Scientist: How does an antibody grip a mostly helical surface where greasy side chains lie among acids and lysines? It has to cover the former without stranding the charges away from water. The target is from staphylococcal oligoendopeptidase F.

Target sequence: MGLNNIFKDDEAFEAAFKEVENELGKEEQFKGHIGDSAETLYNALELEDTLGTKLEKYNVYAHLKQDQDTTNDKYTGMESRAHQLIIKFSSAWSFLVPEIYKLMKIKFNHL

Starting antibody Fv: VH: EVKLVESGPELKKPGETVKISCKASGFNFRYFNINWVKQAPGKGLKWMGWILVAFGITTYADDFKGRFAFSLETSASTAYLQINNLKNEDTATYFCARGRIDDYPLDYWGQGTTLTVSS VL: DIVMTQAPATLSVTPGDRVSLSCRASQSVDNNLYWYQQKSHESPRLLLKYASQLASGIPSRFSGSGSGSDFTLTINSVEPEDVGMYYCQNNYDLIATFGGGTKLEIK

Computed backbone of the complex, before any changes:
Amino acid sequence: MGLNNIFKDDEAFEAAFKEVENELGKEEQFKGHIGDSAETLYNALELEDTLGTKLEKYNVYAHLKQDQDTTNDKYTGMESRAHQLIIKFSSAWSFLVPEIYKLMKIKFNHL
Amino acid sequence: EVKLVESGPELKKPGETVKISCKASGFNFRYFNINWVKQAPGKGLKWMGWILVAFGITTYADDFKGRFAFSLETSASTAYLQINNLKNEDTATYFCARGRIDDYPLDYWGQGTTLTVSS
Amino acid sequence: DIVMTQAPATLSVTPGDRVSLSCRASQSVDNNLYWYQQKSHESPRLLLKYASQLASGIPSRFSGSGSGSDFTLTINSVEPEDVGMYYCQNNYDLIATFGGGTKLEIK
Repeated sequence: MGLNNIFKDDEAFEAAFKEVENELGKEEQFKGHIGDSAETLYNALELEDTLGTKLEKYNVYAHLKQDQDTTNDKYTGMESRAHQLIIKFSSAWSFLVPEIYKLMKIKFNHL
Repeated sequence: EVKLVESGPELKKPGETVKISCKASGFNFRYFNINWVKQAPGKGLKWMGWILVAFGITTYADDFKGRFAFSLETSASTAYLQINNLKNEDTATYFCARGRIDDYPLDYWGQGTTLTVSS
Repeated sequence: DIVMTQAPATLSVTPGDRVSLSCRASQSVDNNLYWYQQKSHESPRLLLKYASQLASGIPSRFSGSGSGSDFTLTINSVEPEDVGMYYCQNNYDLIATFGGGTKLEIK
């Protein structure tokens, strides 16, 4: 897997990374609302998937850069920031699975 | 067109392992769960459990907690059923079926995979 | 787990007959009840959802009624192609349960 297939360069990585950082917080519109409509459910799933996929790319890029030059503190820091953002993302979206289960239980059982 | 295509027939011996695939097409795989249903020869349908595709989270019916594992290859829109330490009573047809996360009925089914376990 | 009991086990009929298949749940499930048809050597297909709603492409001779714990699938005028097994199914607490099935056959 070539690094250029993930990001052109480190600047492209940093720009994309910042975009996802700015997208965190948008999950708040869905908290408590997953059962409101099919549209709300699917919009939440789509945003979660989009952000998660981007974060996976960041993690892969940072890891491969660090593997190519294990003595460069820039890439150790890049990998650490990618890991921290994944943790923040997981925490921010931790409501999603429980609310989906609640929705499914309501639909399969009476209220 | 919505399709679920399962892997072909399997002939196994007790103690072996089998992995059955269910390839989905024609719909957004992440919006569904994949259910597995066992039908022993001449018997009825028995629900084994499901996997929530978006998150890879599994639920197993009580009789299928242990030797049975559901998994996904999301990039290939494929669900898997693995059965370890096969027993003669595992001889059955295994169906995959989809259910929507927000609407339960199993509206599309695979063609079934016949597994024969003989000693 | 909810136990789903279907009756009769086998129903032998003549084409054109009106038939009813029974499904009983061990506790109330409101209208959270689904019916499936399985013809010989085929996979099951969804017939009815929420006790009474026809699934896409299902002929209008099929109908469903009931709520709570007692449900009925009715075939208004049986056709030879209706031969097969019929299963009811309910979910409770994300656990699905099928009935034992009713075999429909032509005399």

Colleague: The structures and binding effects I describe all come from computational prediction, not laboratory measurement. HC and LC mark the binder's heavy and light chains, each numbered sequentially. Every step edits the template, meaning the best design so far.

Scientist: LC S28, in CDR-L1, has no stable contact with the target. Could LC S28Q give the binder a tighter hold?

Colleague: No, the predicted hold stays similar. The longer glutamine finds no partner either, so the template keeps serine.

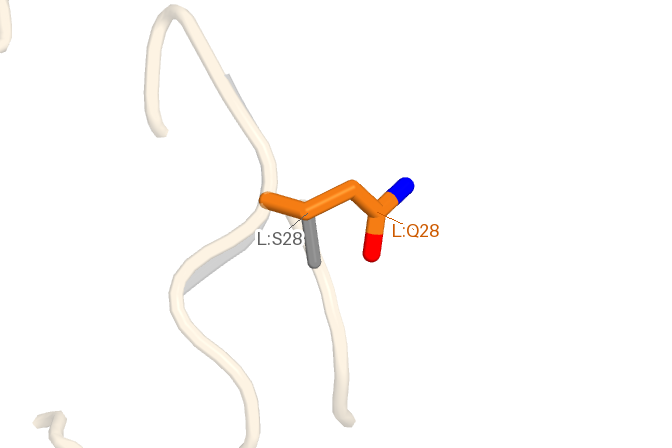
LC S28Q, with the old binder overlaid on the new pose: old side chain gray, new one orange, and no target residue (blue in close-ups) near enough to draw. Throughout, dashed lines are the polar contacts of just the one model drawn; the text counts only contacts that most of the models share.

Scientist: HC L52, in CDR-H2, just grazes target Y101. Suppose HC L52Y were introduced. What would happen to binding?

Colleague: It would probably weaken greatly. The variant has no reliable modelled pose, so it is only a guess that the ring crowds the interface. Leucine stays.

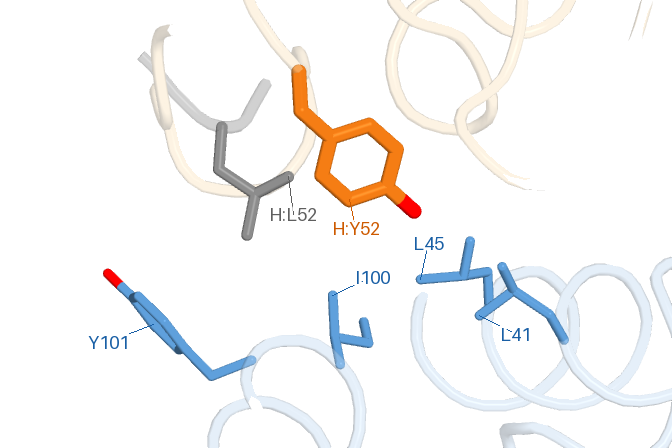
HC L52Y with target L41, L45, I100 and Y101.

Scientist: HC Y104, in CDR-H3, rests against target F108. Say we engineered in HC Y104P. Gain, loss, or no real change?

Colleague: A large predicted gain, and this becomes the template. Proline meets target K107 as well as F108, and HC W50 also reaches F108, although HC D102 loses a backbone hydrogen bond to K107. Proline restricts the backbone, which may hold the loop in a shape that fits this patch.

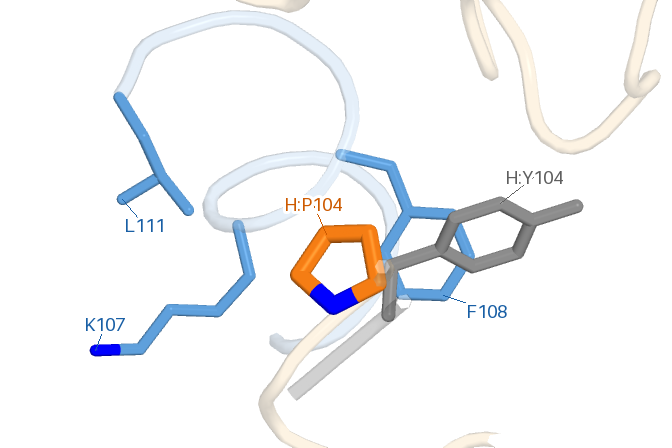
HC Y104P with target K107, F108 and L111.

Scientist: HC D102, in the same loop, touches target L41 and hydrogen-bonds to Y42. I need a binder at least as good as the template. Does HC D102N clear that bar?

Colleague: No, it is predicted to fall short. Asparagine still touches target L41, but the bond to Y42 goes, as does HC R100's contact with that ring. The carboxylate may be the better acceptor for the tyrosine hydroxyl.

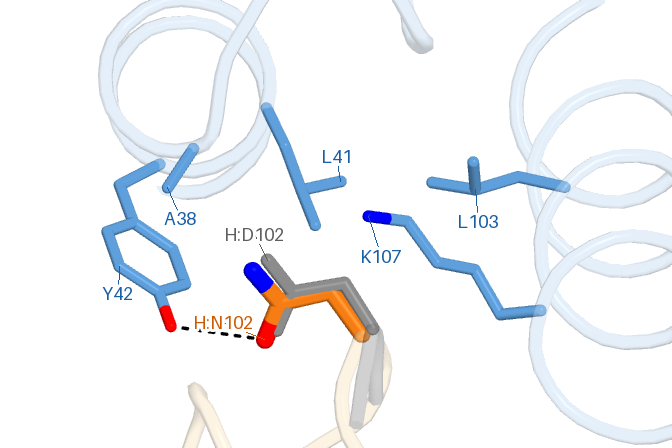
HC D102N with target A38, L41, Y42, L103 and K107.

Scientist: HC F55, in CDR-H2, sits against target L45, L96, V97 and I100. LC N32, in CDR-L1, hydrogen-bonds to the backbone of target F108. Could HC F55L/LC N32D tighten the hold?

Colleague: No, the modelled hold is looser. Leucine only skims its patch, and aspartate loses the bond and merely brushes target K107. HC A54 picks up target L45, but HC Y31, W50 and L52 all lose packing. Either the smaller side chain or the missing amide donor could be responsible.

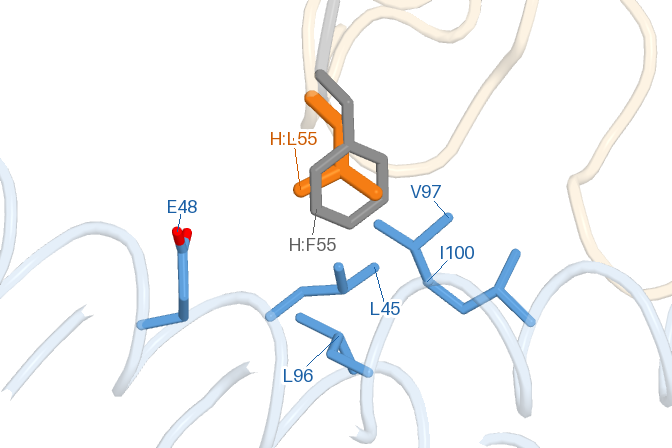
HC F55L with target L45, E48, L96, V97 and I100.

Scientist: The template still has that bond from LC N32, while LC Y50, in CDR-L2, has no lasting contact. What would happen with LC N32D/Y50F?

Colleague: Binding is expected to weaken. Phenylalanine reaches target H110, aspartate lies against F108 without the bond, and HC L52 loses target Y101. Aspartate cannot donate a hydrogen bond to a backbone carbonyl, which would fit both LC N32D results, though neither isolates that edit.

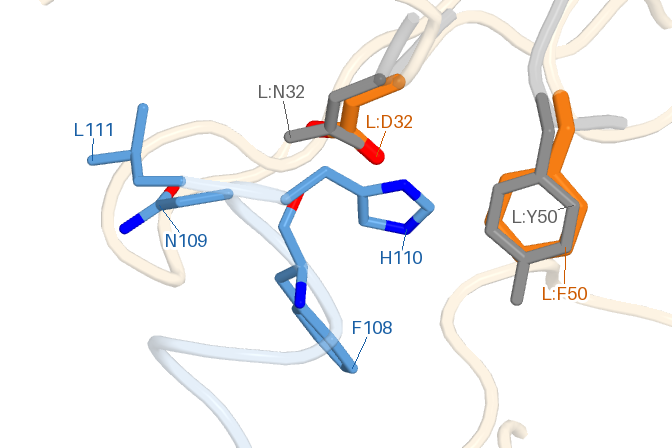
LC N32D/Y50F with target F108, N109, H110 and L111.

Scientist: HC Y31, in CDR-H1, touches target Y42, L45 and E46, hydrogen-bonding to the last. HC F55 covers its hydrophobic patch. Say we made HC Y31H/F55Y. Gain, loss, or no real change?

Colleague: A computed gain, and both edits enter the template. Histidine keeps target Y42 and the E46 bond but lets go of L45. Tyrosine keeps the patch except L96 and hydrogen-bonds to target E48. Meanwhile HC R30 loses its salt bridge to E48, and HC I57 and R100 lose target V97 and Y42 respectively. A ring with a polar tip plausibly suits a greasy patch with an acidic rim, but the credit belongs to the pair.

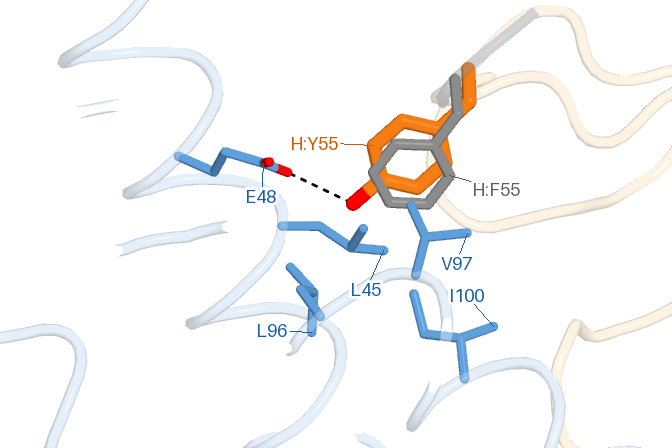
HC F55Y with target L45, E48, L96, V97 and I100.

Scientist: HC N33 in CDR-H1 and HC G99 in CDR-H3 have no regular partners. LC D93, in CDR-L3, makes a salt bridge to target K105 and a backbone hydrogen bond to N109. Does HC N33L/HC G99Q/LC D93G at least match the template?

Colleague: Yes, it surpasses it in the predictions and replaces it. Leucine meets target M104, and glutamine meets F108. Glycine keeps the backbone bond but gives up the salt bridge, while HC L52 and I57 lose packing against target Y101. The added packing may outweigh those losses, though the edits cannot be judged separately.

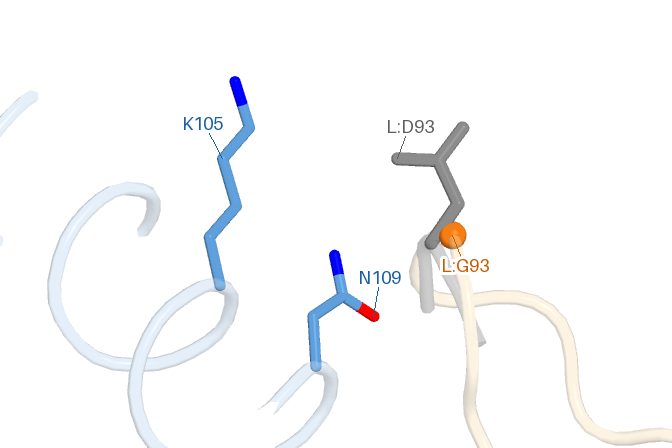
LC D93G with target K105 and N109.

Scientist: LC N31, in CDR-L1, brushes target H110, and LC Y50 remains unengaged. Could LC N31M/Y50P give a tighter hold?

Colleague: No, the computed hold stays similar. Neither new residue settles against the target, which probably explains the tolerance. The template is unchanged.

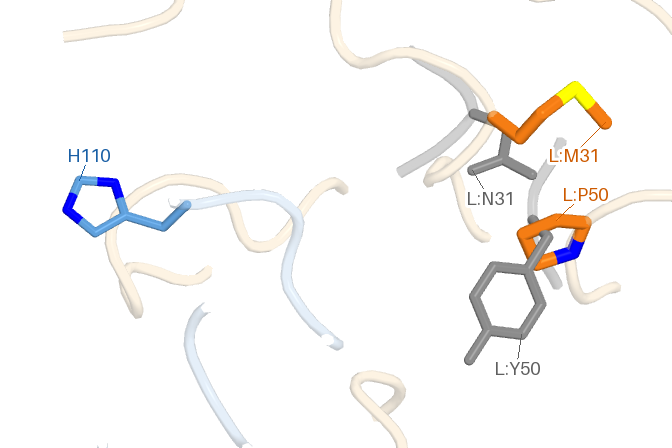
LC N31M/Y50P with target H110.

Scientist: HC L52 now grazes target I100 and Y101, and HC D102 rests on target L103. Suppose we introduced HC L52Y/D102E. How would binding respond?

Colleague: The prediction is that it weakens. Tyrosine meets target I100, and glutamate moves to A38. HC L33 trades target M104 for F108, HC I101 gains target I100 as HC Y55 loses it, and LC L94 loses target Y101. The larger side chains may be unsettling their neighbours.

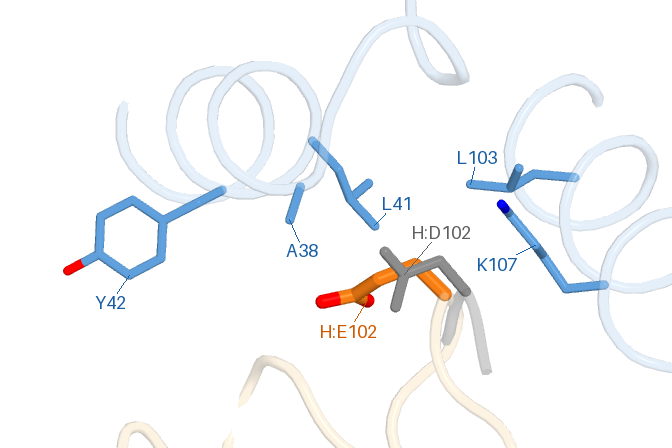
HC D102E with target A38, L41, Y42, L103 and K107.

Scientist: LC L94, in CDR-L3, nestles among target Y101, M104, K105 and F108, and HC D102 still touches target L103. Is HC D102N/LC L94R at least as good as the template?

Colleague: No, it is predicted to fall far short. Asparagine touches target L41, arginine finds no stable contact, and the binder shifts. HC Q99 and LC N91 lose target F108, and LC Y92 loses N109. A positive charge probably fits poorly in a greasy patch beside a lysine, though HC D102N was already unfavorable alone.

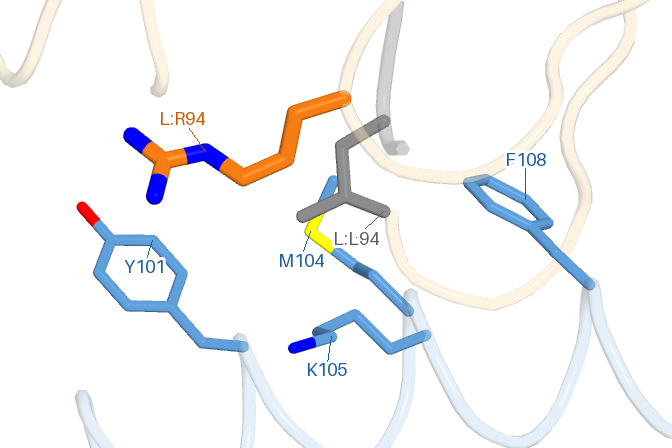
LC L94R with target Y101, M104, K105 and F108.

Scientist: HC H31 touches target Y42 and bonds to E46. HC Q99 lies against target F108, which HC D103 only skims. With HC H31R/Q99Y/D103L, is it gain, loss, or no real change?

Colleague: A large predicted loss. No dependable pose emerges, so contacts cannot tell us which edit is responsible.

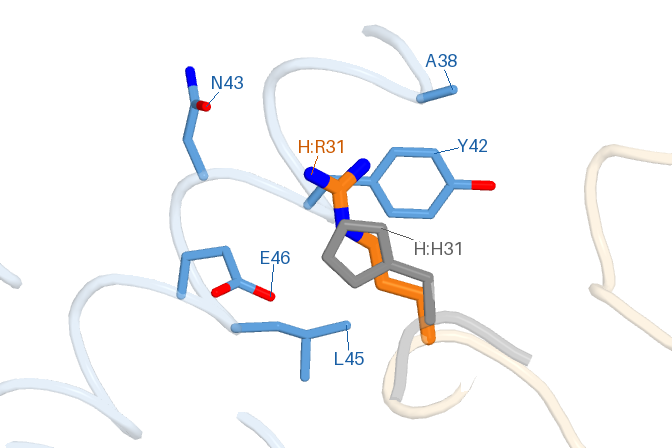
HC H31R, overlaid on the earlier design's pose, with target A38, Y42, N43, L45 and E46.

Scientist: LC I95, in CDR-L3, makes no consistent contact. Could LC I95T tighten the hold?

Colleague: No, the modelled hold is much the same. Threonine does not engage the target either, so isoleucine stays.

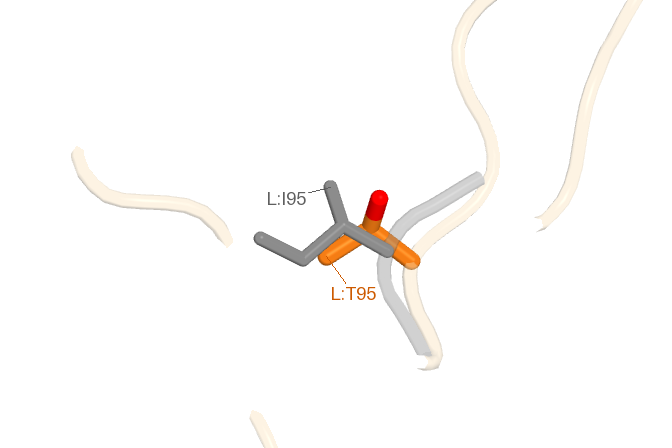
LC I95T, with no target residue near enough to draw.

Scientist: HC H31 still meets target Y42 and E46, and LC L94 occupies the patch around target M104. What would HC H31W/LC L94F do to binding?

Colleague: Little change is expected, and the template stands. Tryptophan preserves histidine's contacts, including the E46 bond, plausibly through its own ring NH. Phenylalanine keeps target M104, K105 and F108, though not Y101. Each seems to supply enough of the old chemistry.

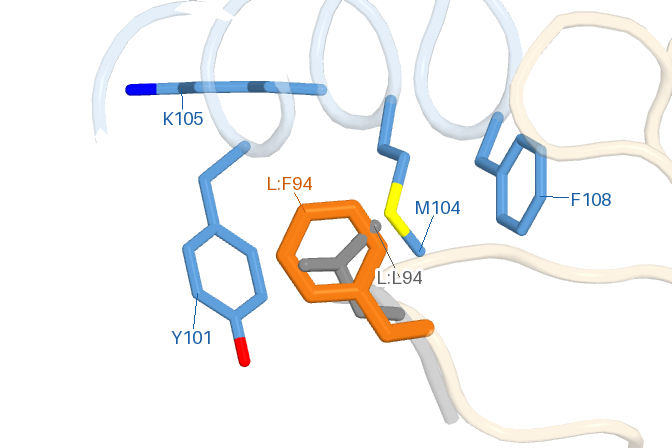
LC L94F with target Y101, M104, K105 and F108.

Scientist: HC I101 contacts target L41 and M104, HC D102 touches target L103, and LC G93 has its backbone bond to target N109. Does HC I101W/HC D102W/LC G93N clear the template's bar?

Colleague: No, it falls far short in the predictions. HC W101 reaches target L41, L45 and I100, and HC W102 reaches target I34, A38 and K107. Asparagine adds a bond to N109. Target Y101 gains HC L52 but loses LC L94, and HC N28 loses its bond to target E46. The contacts alone don't explain so large a drop, though adjacent tryptophans may strain the loop.

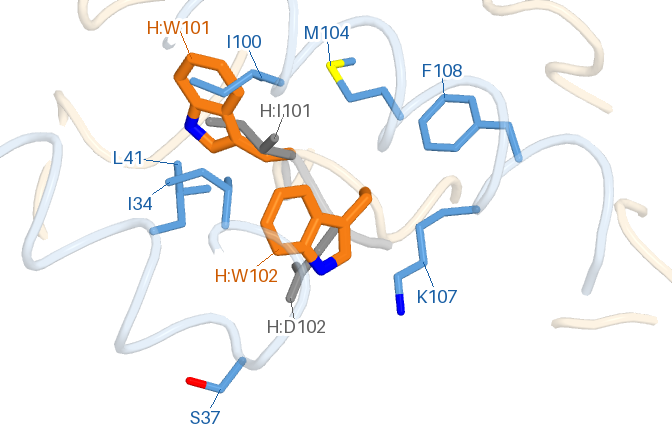
HC I101W/D102W with target I34, S37, L41, I100, M104, K107 and F108.

Scientist: Which design comes out best overall?

Colleague: The one carrying HC Y31H/N33L/F55Y/G99Q/Y104P and LC D93G. It has a confidently modelled interface and is predicted to bind far better than the start.

Final sequence: VH: EVKLVESGPELKKPGETVKISCKASGFNFRHFLINWVKQAPGKGLKWMGWILVAYGITTYADDFKGRFAFSLETSASTAYLQINNLKNEDTATYFCARQRIDDPPLDYWGQGTTLTVSS VL: DIVMTQAPATLSVTPGDRVSLSCRASQSVDNNLYWYQQKSHESPRLLLKYASQLASGIPSRFSGSGSGSDFTLTINSVEPEDVGMYYCQNNYGLIATFGGGTKLEIK

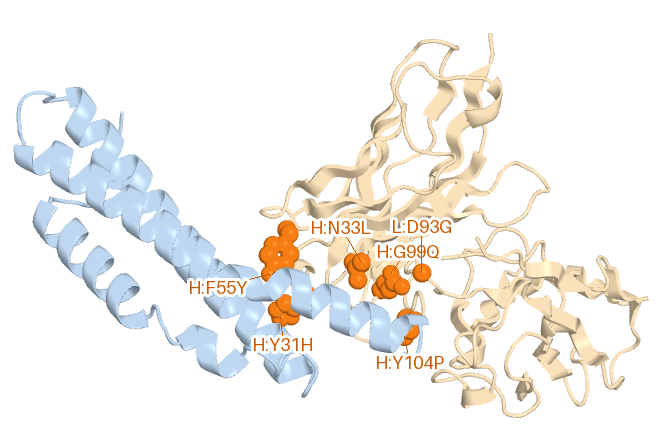
The final complex, target pale blue and binder pale orange, with side chains that differ from the start as orange spheres.

Scientist: So what does this target want from a binder?

Colleague: The predictions favor close packing around target M104 and F108. Proline at HC 104 is the one improvement shown in isolation. Around it sit HC L33, Q99 and I101, and a hydrophobic residue at LC 94, either leucine or apparently phenylalanine.

Along the acidic edge, they favor rings that donate hydrogen bonds, at HC 31 for target E46 and HC 55 for target E48, with HC R30 pairing with target E46 and D49. They also favor keeping aspartate at HC 102 and an amide at LC 32 for the backbone of target F108.

They argue against tyrosine at HC 52 and, judging from combined edits, against leucine at HC 55, arginine at LC 94 and extra bulk in CDR-H3. The edits at LC 28, 31 and 95, which scarcely engage the target, make little predicted difference.